# A nanobody against a salivary secreted peptide of Stomoxys calcitrans

The target, possibly one domain of this stable fly protein: MRSLLFFAMMATLATVALSRSGFWGHRESGDTLIYSKDIQVSAKTDKIVTKKVSYDPWFSRPRITAVVVTDNFKDSYGAEPTLLRGGVGQKYVNILLTGQMSKGIDSTVKIYGKK

The starting nanobody (VHH): QVQLVESGGGSVQPGGSLRLSCVVSGYTISTFAIGWFRQVPGKGLEWVSGIYGKDGKTYYADSVKGRFTISQDNAKNTVYLQMNSLKPEDTAMYYCAARPDDDDIPDRRVYWGKGTQVTVSS

The two are predicted to dock like this:
């Protein structure tokens, strides 16, 4: 096998391993941080832990421009984020964080929006 | 059990003032978002103003900004709506409502008062 092809495959695998963080949308001129929360859930042996995060304000409801979920684990065992409902362009978002087998969750959720 | 009781409604002439009260029992208001809503018979419900009990941040519909002021008194577990410069279009049944102020709870029940009538007419 050519060494160039082998390096390309390894780079692809490393990129996938480092993509446990999630990014939706993009920052816009005039948007601000409208939500920030650190999410920590303890590991349970032989179980997958999950956490649902709901941003659905009752009064001030800016349009969401970006959703950023940062995986804070130092290794490849971080939780995967999924947008369940809402998100960029909407005024609410529901996020599911899914841990790996026998691992916990240590993530930071940041949401940006424009009034 | 959470209960909300509004009071302070009545009849006033245009330009007059009223202060509505929403007394909350069963939970402290510091754990809720509390809002005022109004309804004209045959029309939909309209949001008027809101306050977050935790930090006291206030919000207003454009139609009432500068005329209405929402506030809280934690010692009396009460939210107020001071209504100044009242107009005939402010005539409605006014309701207070409370929702738990917890971003981690996706299915948050809203508790409603029974309402207090405000009538603005010559």
């Amino acid at each position: 096998m050519r060494s160039l092809l082998f390096f390309a495959m390894m780079a692809t695998l490393a990129t996938v391993a480092l993509s446990r963080s999630g990014f939706w949308g993009h920052r816009e001129s005039g948007d601000t941080l409208i939500y920030s929360k650190d999410i920590q859930v303890s590991a349970k042996t032989d179980k997958i832990v999950t956490k649902k995060v709901s941003y659905d304000p009752w009064f001030s409801r800016p349009r969401i421009t970006a959703v950023v979920v940062t995986d804070n684990f130092k290794d490849s065992y971080g939780a995967e984020p999924t947008l369940l409902r809402g998100g960029v362009g909407q005024k609410y978002v529901n996020i599911l964080l899914t841990g790996q087998m026998s691992k916990g969750i240590d993530s930071t959720v940041k949401i940006y929006g424009k009034k | 059990q959470v209960q909300l009781v509004e009071s302070g409604g009545g009849s006033v002439q245009p330009g007059g003032s009223l202060r509505l009260s929403c007394v909350v029992s069963g939970y402290t208001i510091s754990t809720f978002a509390i809002g005022w809503f109004r309804q004209v018979p045959g029309k939909g419900l309209e949001w008027v103003s809101g306050i977050y009990g935790k930090d006291g941040k206030t919000y207003y519909a454009d139609s009432v900004k500068g005329r209405f002021t929402i506030s809280q008194d934690n010692a009396k577990n009460t939210v107020y709506l001071q209504m100044n410069s009242l107009k005939p279009e402010d005539t409605a049944m006014y309701y207070c409502a409370a929702r738990p102020d917890d971003d981690d709870i996706p299915d948050r029940r809203v508790y409603w008062g029974k309402g207090t009538q405000v009538t603005v007419s010559s």

Residues are numbered sequentially along each chain, not by an antibody scheme. Every structure and binding effect here is computed, not measured.

The site spans a target loop, Asp56 to Ser60, and neighbouring strands. Target Trp58 lies against binder Ala33, Phe37, Ala97, Arg99 and Val110, and target Phe59 against binder Ala33, Trp47, Tyr52 and Tyr59. On the strands, target Lys37 forms a salt bridge with binder Asp104.

Swaps are always in the binder. Each mutant is built on and compared with the incumbent, the best design so far, which stays in place unless a mutant outranks it.

## Around the target's Trp58–Phe59 loop

Problem 1. What does p.Gly50Ser, in CDR2, do to predicted binding?

Solution. It is predicted to impair binding. Binder Gly50 only grazes target Phe59, and with serine the complex cannot be modelled reliably. Glycine has no side chain, so it may leave room that the target's ring needs.

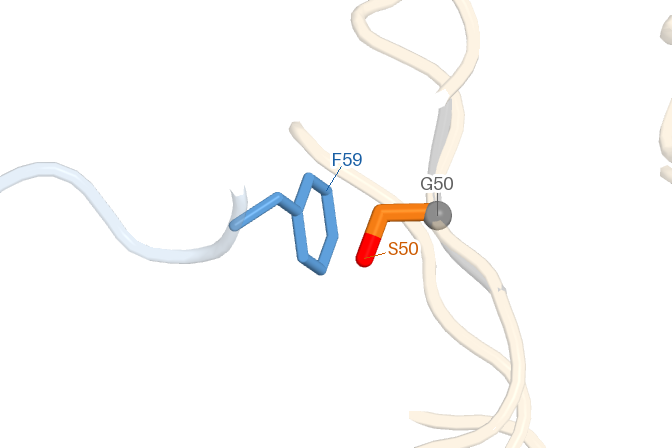
p.Gly50Ser overlaid on the incumbent's pose near target Phe59, with the old residue gray, the new one orange and the target blue. These views use one predicted model apiece and draw its polar contacts as dashes; the text follows the consensus of the predictions, so the two can differ.

Problem 2. How does a mutant with p.Tyr59Phe in CDR2 and p.Asp103Ser and p.Pro106Tyr in CDR3 fare?

Solution. Predicted binding is essentially unchanged. The binder's new phenylalanine rests against target Phe59 and Ser60, as the tyrosine does. Binder Asp103 only brushes target Tyr35 and Ser54, whereas serine hydrogen-bonds to target Lys37 and pairs backbones with target Ser54. Tyr106 reaches target Lys52 and Asn94, where proline has no lasting contact, and binder Arg108 meets target Asp56. These additions bring no net gain, and the swaps cannot be judged separately here.

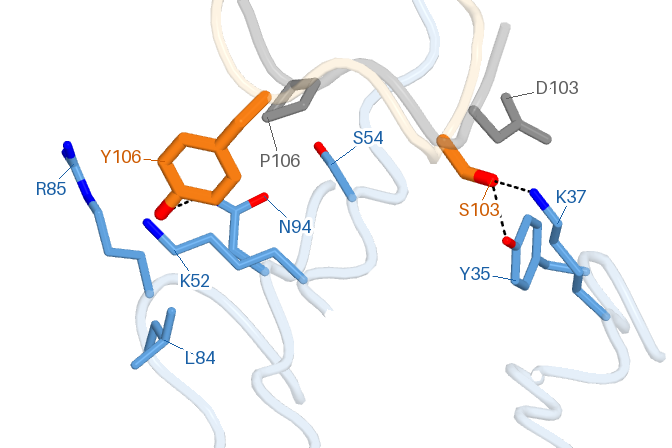
p.Asp103Ser and p.Pro106Tyr with target Tyr35, Lys37, Lys52, Ser54, Leu84, Arg85 and Asn94.

Problem 3. What follows from p.Arg99Thr in CDR3?

Solution. The modelled interaction gets weaker. Binder Arg99 hydrogen-bonds to the backbone of target Asp56 and lies against target Trp58; the mutant has no dependable placement. Threonine is probably too short to do both jobs, and it lacks the positive charge that suits an aromatic face near an aspartate.

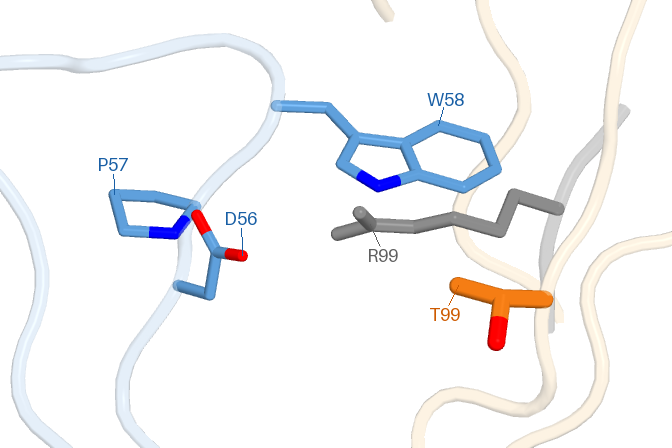
p.Arg99Thr beside target Asp56, Pro57 and Trp58.

Problem 4. What is the effect of p.Gly50Tyr in CDR2?

Solution. Computed binding goes down. Glycine's light touch on target Phe59 gives way to an uncertain binding mode. Aromatic rings can stack favorably, but only where they fit, and this one probably crowds the target loop.

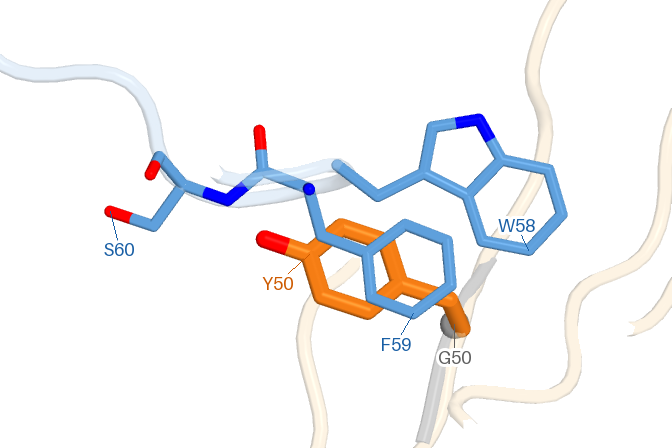
p.Gly50Tyr overlaid on the incumbent's pose, with target Trp58, Phe59 and Ser60.

Problem 5. Where do p.Ala33Ile in CDR1 and p.Gly50Met and p.Tyr52Leu in CDR2 leave the design?

Solution. It ranks worse, and its position on the target is unresolved. In the incumbent, Ala33 touches target Trp58 and Phe59, Gly50 skims target Phe59, and Tyr52 both leans on that ring and hydrogen-bonds to the target's Trp58 backbone. The new residues are all hydrophobic, but they add bulk at two small positions and remove a hydroxyl. Any of these could be responsible.

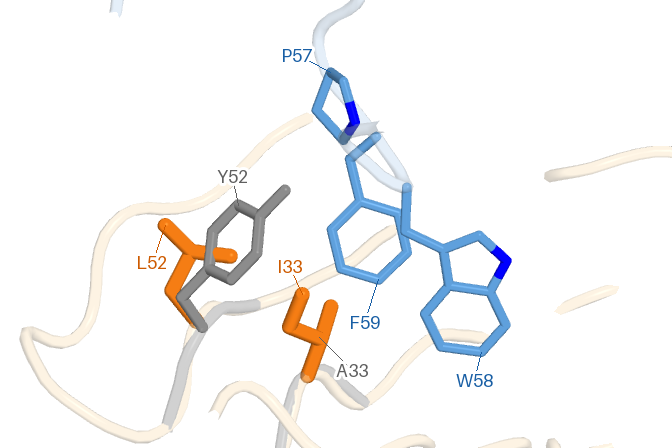
p.Tyr52Leu and p.Ala33Ile overlaid on the incumbent's pose, with target Pro57, Trp58 and Phe59.

## The three CDRs and the loop's surroundings

Problem 6. How do p.Ile34Ala in CDR1, p.Tyr59Gly in CDR2 and p.Asp103Gly in CDR3 act together?

Solution. Predicted binding is reduced, and no trustworthy complex emerges. Binder Ile34 only skirts target Trp58 and Phe59, and Asp103 is similarly marginal, but binder Tyr59 covers target Phe59 and Ser60. Losing that cover is a plausible cause, though the smaller residues might also loosen the nanobody itself.

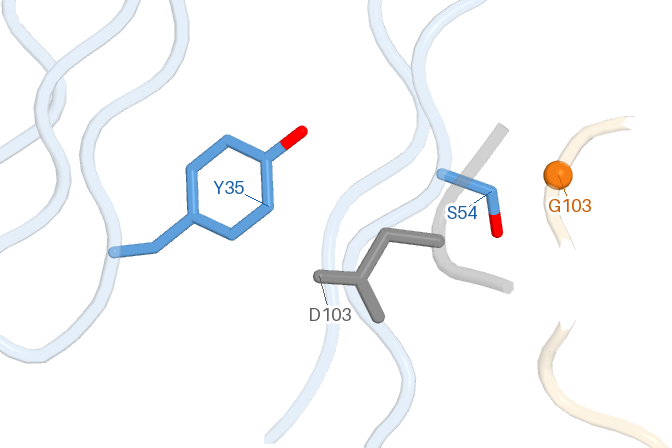
p.Asp103Gly overlaid on the incumbent's pose, with target Tyr35 and Ser54.

Problem 7. What comes of p.Ser30Leu in CDR1 with p.Pro100Ile and p.Arg109Thr in CDR3?

Solution. The mutant ranks about level with the incumbent. None of these positions holds a persistent contact with the target before or after. A hydrophobic side chain in a CDR seems to offer little when it has nothing to lie against.

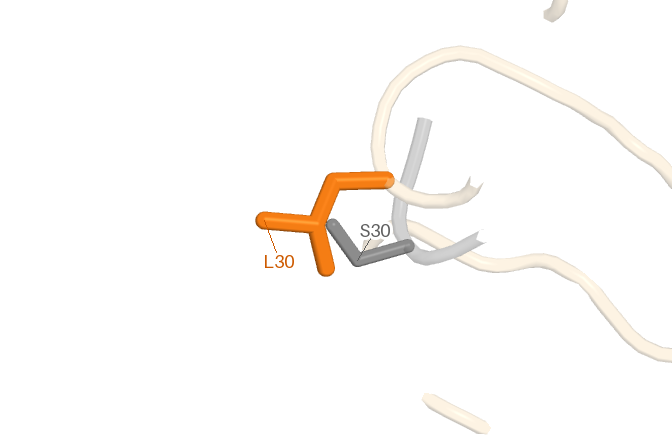
p.Ser30Leu, with no target residue close enough to be drawn.

Problem 8. What is predicted for p.Ile34Val in CDR1 with p.Arg99Glu and p.Asp104Gly in CDR3?

Solution. The set is predicted to impair binding, and the model settles on no clear arrangement. Glutamate replaces the arginine that holds target Asp56 and Trp58, putting like charges near each other. Glycine cannot make Asp104's salt bridge to target Lys37, and valine trims a marginal residue. Suspecting position 99 fits the threonine result, but this mutant does not isolate it.

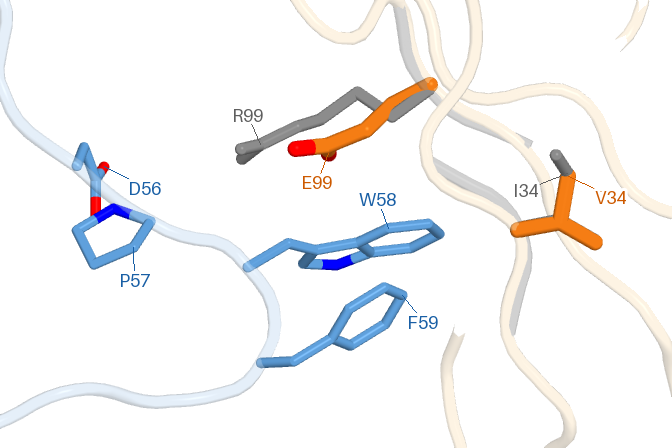
p.Arg99Glu and p.Ile34Val overlaid on the incumbent's pose, with target Asp56, Pro57, Trp58 and Phe59.

Problem 9. How does p.Gly50His, in CDR2, compare with the incumbent?

Solution. It ranks worse. Where glycine sits just within reach of target Phe59, histidine leaves the docking in doubt. Serine, tyrosine and histidine each lower predicted binding alone, which suggests a need for empty space or for glycine's backbone freedom.

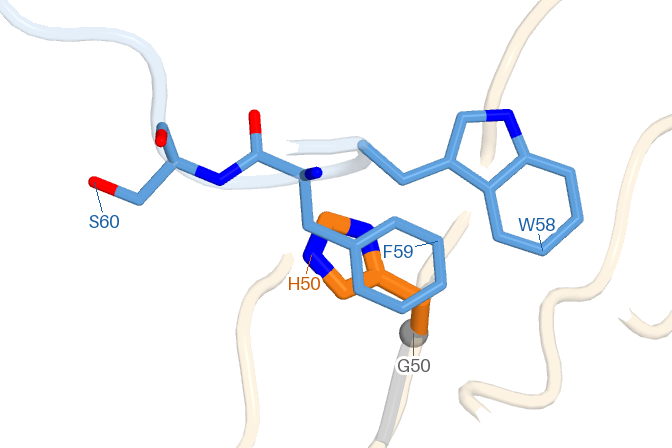
p.Gly50His overlaid on the incumbent's pose, with target Trp58, Phe59 and Ser60.

Problem 10. What happens with p.Gly50Ile in CDR2 plus p.Asp104Trp and p.Val110Phe in CDR3?

Solution. The modelled interaction gets weaker, with no credible pose to inspect. Isoleucine fills the space beside target Phe59, tryptophan removes the charge that pairs with target Lys37, and phenylalanine enlarges a residue already against target Trp58. Losing Gly50 could suffice, so little is learned about the other swaps.

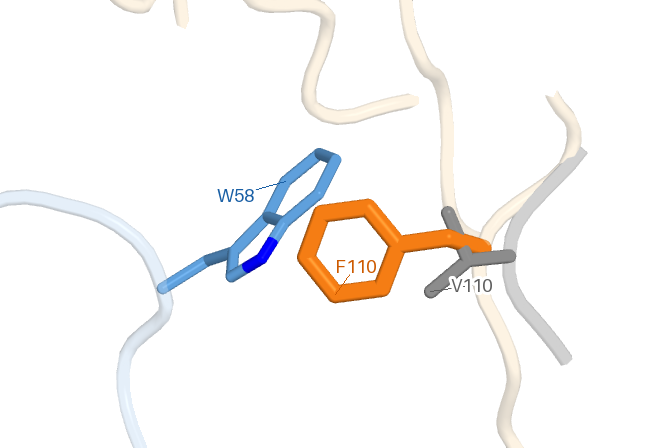
p.Val110Phe overlaid on the incumbent's pose, with target Trp58.

## CDR3 on the strands, CDR2 on the loop

Problem 11. Does p.Asp103Glu, in CDR3, alter predicted binding?

Solution. Predicted binding stays about the same. Aspartate only brushes target Tyr35 and Ser54, while the longer glutamate hydrogen-bonds to Tyr35, rests on Ser54 and forms a salt bridge with target Lys37. The contacts do not explain the flat result, though exposed polar pairs often gain little over their bonds to water.

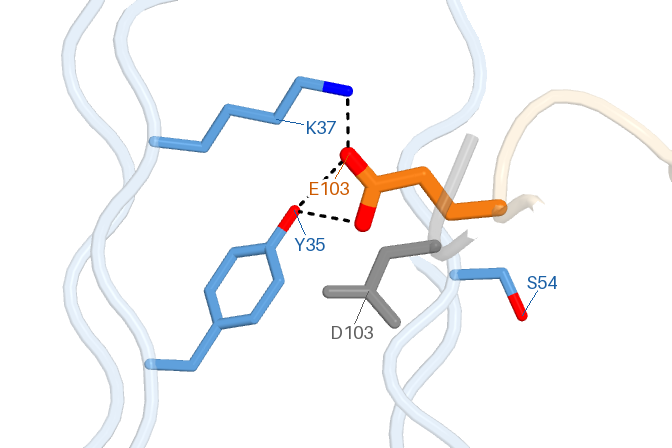
p.Asp103Glu with target Tyr35, Lys37 and Ser54.

Problem 12. What does p.Tyr52Leu, in CDR2, do alone?

Solution. Computed binding goes down, and the complex becomes poorly defined. Leucine has neither the ring that meets target Phe59 nor a hydroxyl to offer the backbone of target Trp58. Hydrophobicity alone appears insufficient, and this swap could have contributed to the result in Problem 5.

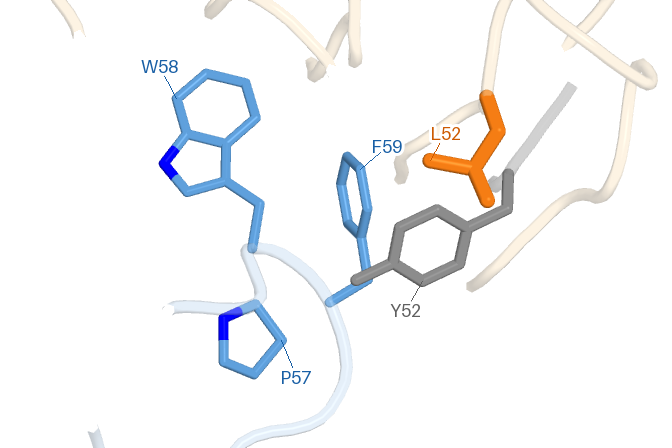
p.Tyr52Leu beside target Pro57, Trp58 and Phe59.

Problem 13. What does p.Pro106Tyr, in CDR3, do alone?

Solution. It is predicted to improve binding greatly, and this mutant becomes the incumbent. Proline has no stable contact, whereas tyrosine lies against target Lys52, Ser54, Leu84 and Asn94 and hydrogen-bonds to the backbone of target Ile95. A broad ring with a polar tip suits this mixed surface and probably anchors CDR3 on the strands. In Problem 2 the same tyrosine makes less contact, so its companion swaps there may have masked the benefit.

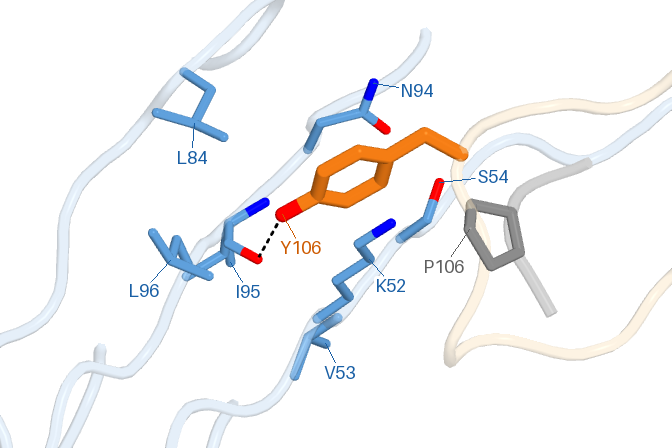
p.Pro106Tyr with target Lys52, Val53, Ser54, Leu84, Asn94, Ile95 and Leu96.

Problem 14. With Tyr106 in place, how do p.Gly53Pro in CDR2 and p.Asp104Ser and p.Val110Ala in CDR3 fare?

Solution. Predicted binding is improved, and all three swaps carry forward in the new incumbent. Binder position 53 stays clear of the target, and Ala110 touches target Trp58 as valine does. Asp104, which in the Tyr106 design pairs with target Lys51, becomes a serine that only grazes target Lys52. Binder Tyr52 also loses a hydrogen bond that it makes in that design to the target's Phe59 backbone. The contacts do not account for the gain. Proline may stiffen CDR2, or alanine may ease the fit, but no swap can be credited alone.

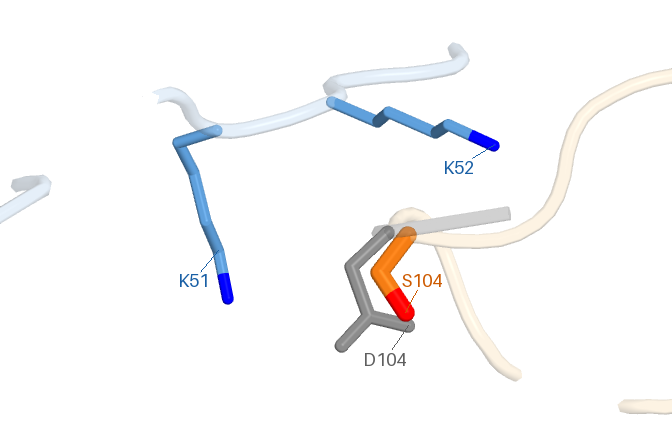
p.Asp104Ser with target Lys51 and Lys52.

Problem 15. What results from p.Phe32Leu in CDR1 with p.Ile105Gly and p.Asp107Ser in CDR3?

Solution. The mutant ranks far worse and cannot be placed with any certainty. Binder Phe32 has no regular target contact, Ile105 skims target Ser54, and Asp107 skims target Arg85 and Asn94. Such faint contacts do not explain so large a drop. These residues may instead shape the loops, including the stretch that presents Tyr106.

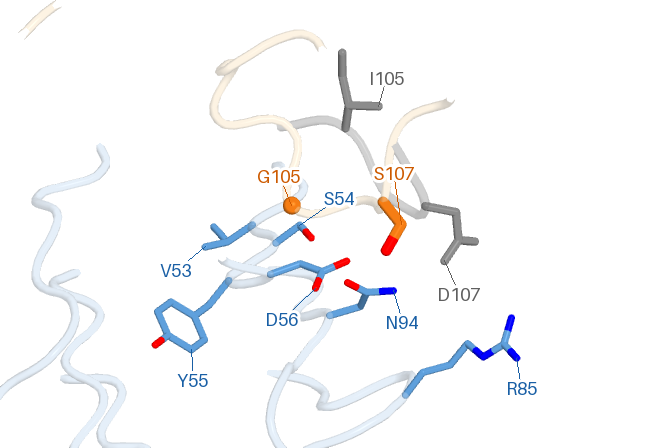
p.Ile105Gly and p.Asp107Ser overlaid on the incumbent's pose, with target Val53, Ser54, Tyr55, Asp56, Arg85 and Asn94.

Problem 16. What is the effect of p.Asp103Asn in CDR3?

Solution. Computed binding goes down sharply, and the pose becomes unreliable. In this incumbent Asp103 is closely engaged: it hydrogen-bonds to target Tyr35, forms a salt bridge with target Lys37, lies against both, and pairs backbones with target Ser54. Asparagine keeps the size but drops the charge, so the salt bridge probably matters here. The neutral serine of Problem 2 is tolerated, but among other swaps and with Asp104 still supplying a charge nearby.

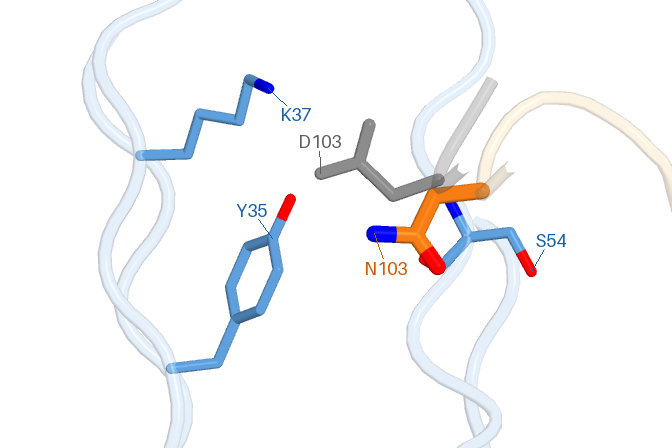
p.Asp103Asn with target Tyr35, Lys37 and Ser54.

Problem 17. How do p.Ile34Leu in CDR1, p.Tyr52Leu in CDR2 and p.Tyr106Gln in CDR3 affect the design?

Solution. The modelled interaction gets much weaker, with no convincing binding mode. Ile34 is peripheral to target Trp58 and Phe59, but binder Tyr52 grips that loop and Tyr106 grips the strands. Glutamine can hydrogen-bond but offers no ring for packing. Earlier single swaps point to both tyrosines, although their shares cannot be separated.

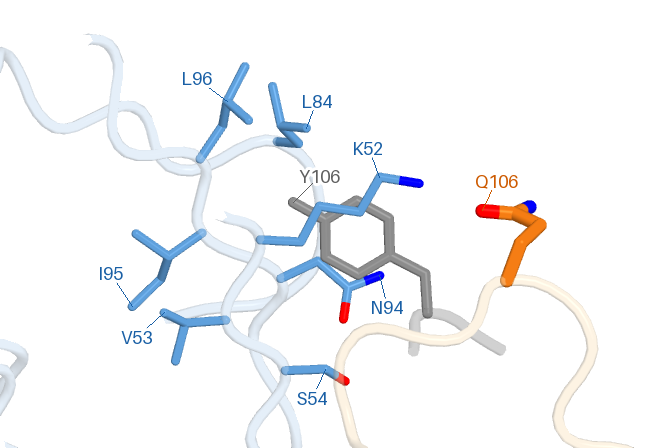
p.Tyr106Gln overlaid on the incumbent's pose, with target Lys52, Val53, Ser54, Leu84, Asn94, Ile95 and Leu96.

## What this target wants from a binder

The best design is the mutant of Problem 14, carrying p.Gly53Pro, p.Asp104Ser, p.Pro106Tyr and p.Val110Ala. It ranks far better than the start, and its predicted interface is moderately confident.

Its sequence: QVQLVESGGGSVQPGGSLRLSCVVSGYTISTFAIGWFRQVPGKGLEWVSGIYPKDGKTYYADSVKGRFTISQDNAKNTVYLQMNSLKPEDTAMYYCAARPDDDSIYDRRAYWGKGTQVTVSS

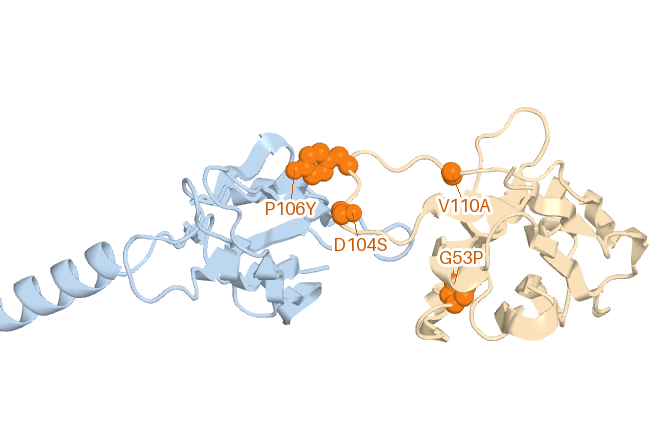
The whole final complex, target pale blue and binder pale orange, with side chains that differ from the start as orange spheres.

At the target loop, the predictions favor a cradle for Trp58 and Phe59, built from small binder residues (Ala33, Gly50, Ala97, Ala110) and aromatic ones (Phe37, Trp47, Tyr52, Tyr59). Long, positive Arg99 completes it by lying against target Trp58 and holding target Asp56 through a backbone hydrogen bond and a salt bridge. Of these, only Gly50, Tyr52 and Arg99 are tested by single swaps.

On the strands, they favor tyrosine at binder position 106, facing target Lys52, Ser54, Leu84 and Asn94, and an acidic residue at 103 for target Lys37 and Tyr35. Binder Arg108 adds a hydrogen bond to the target's Ser54 backbone, while position 104 can do without its charge.

The predictions argue against a side chain at binder position 50, shortening Arg99, losing either Tyr52 or Tyr106, neutralizing Asp103 in the final design, and trimming Phe32, Ile105 and Asp107 together.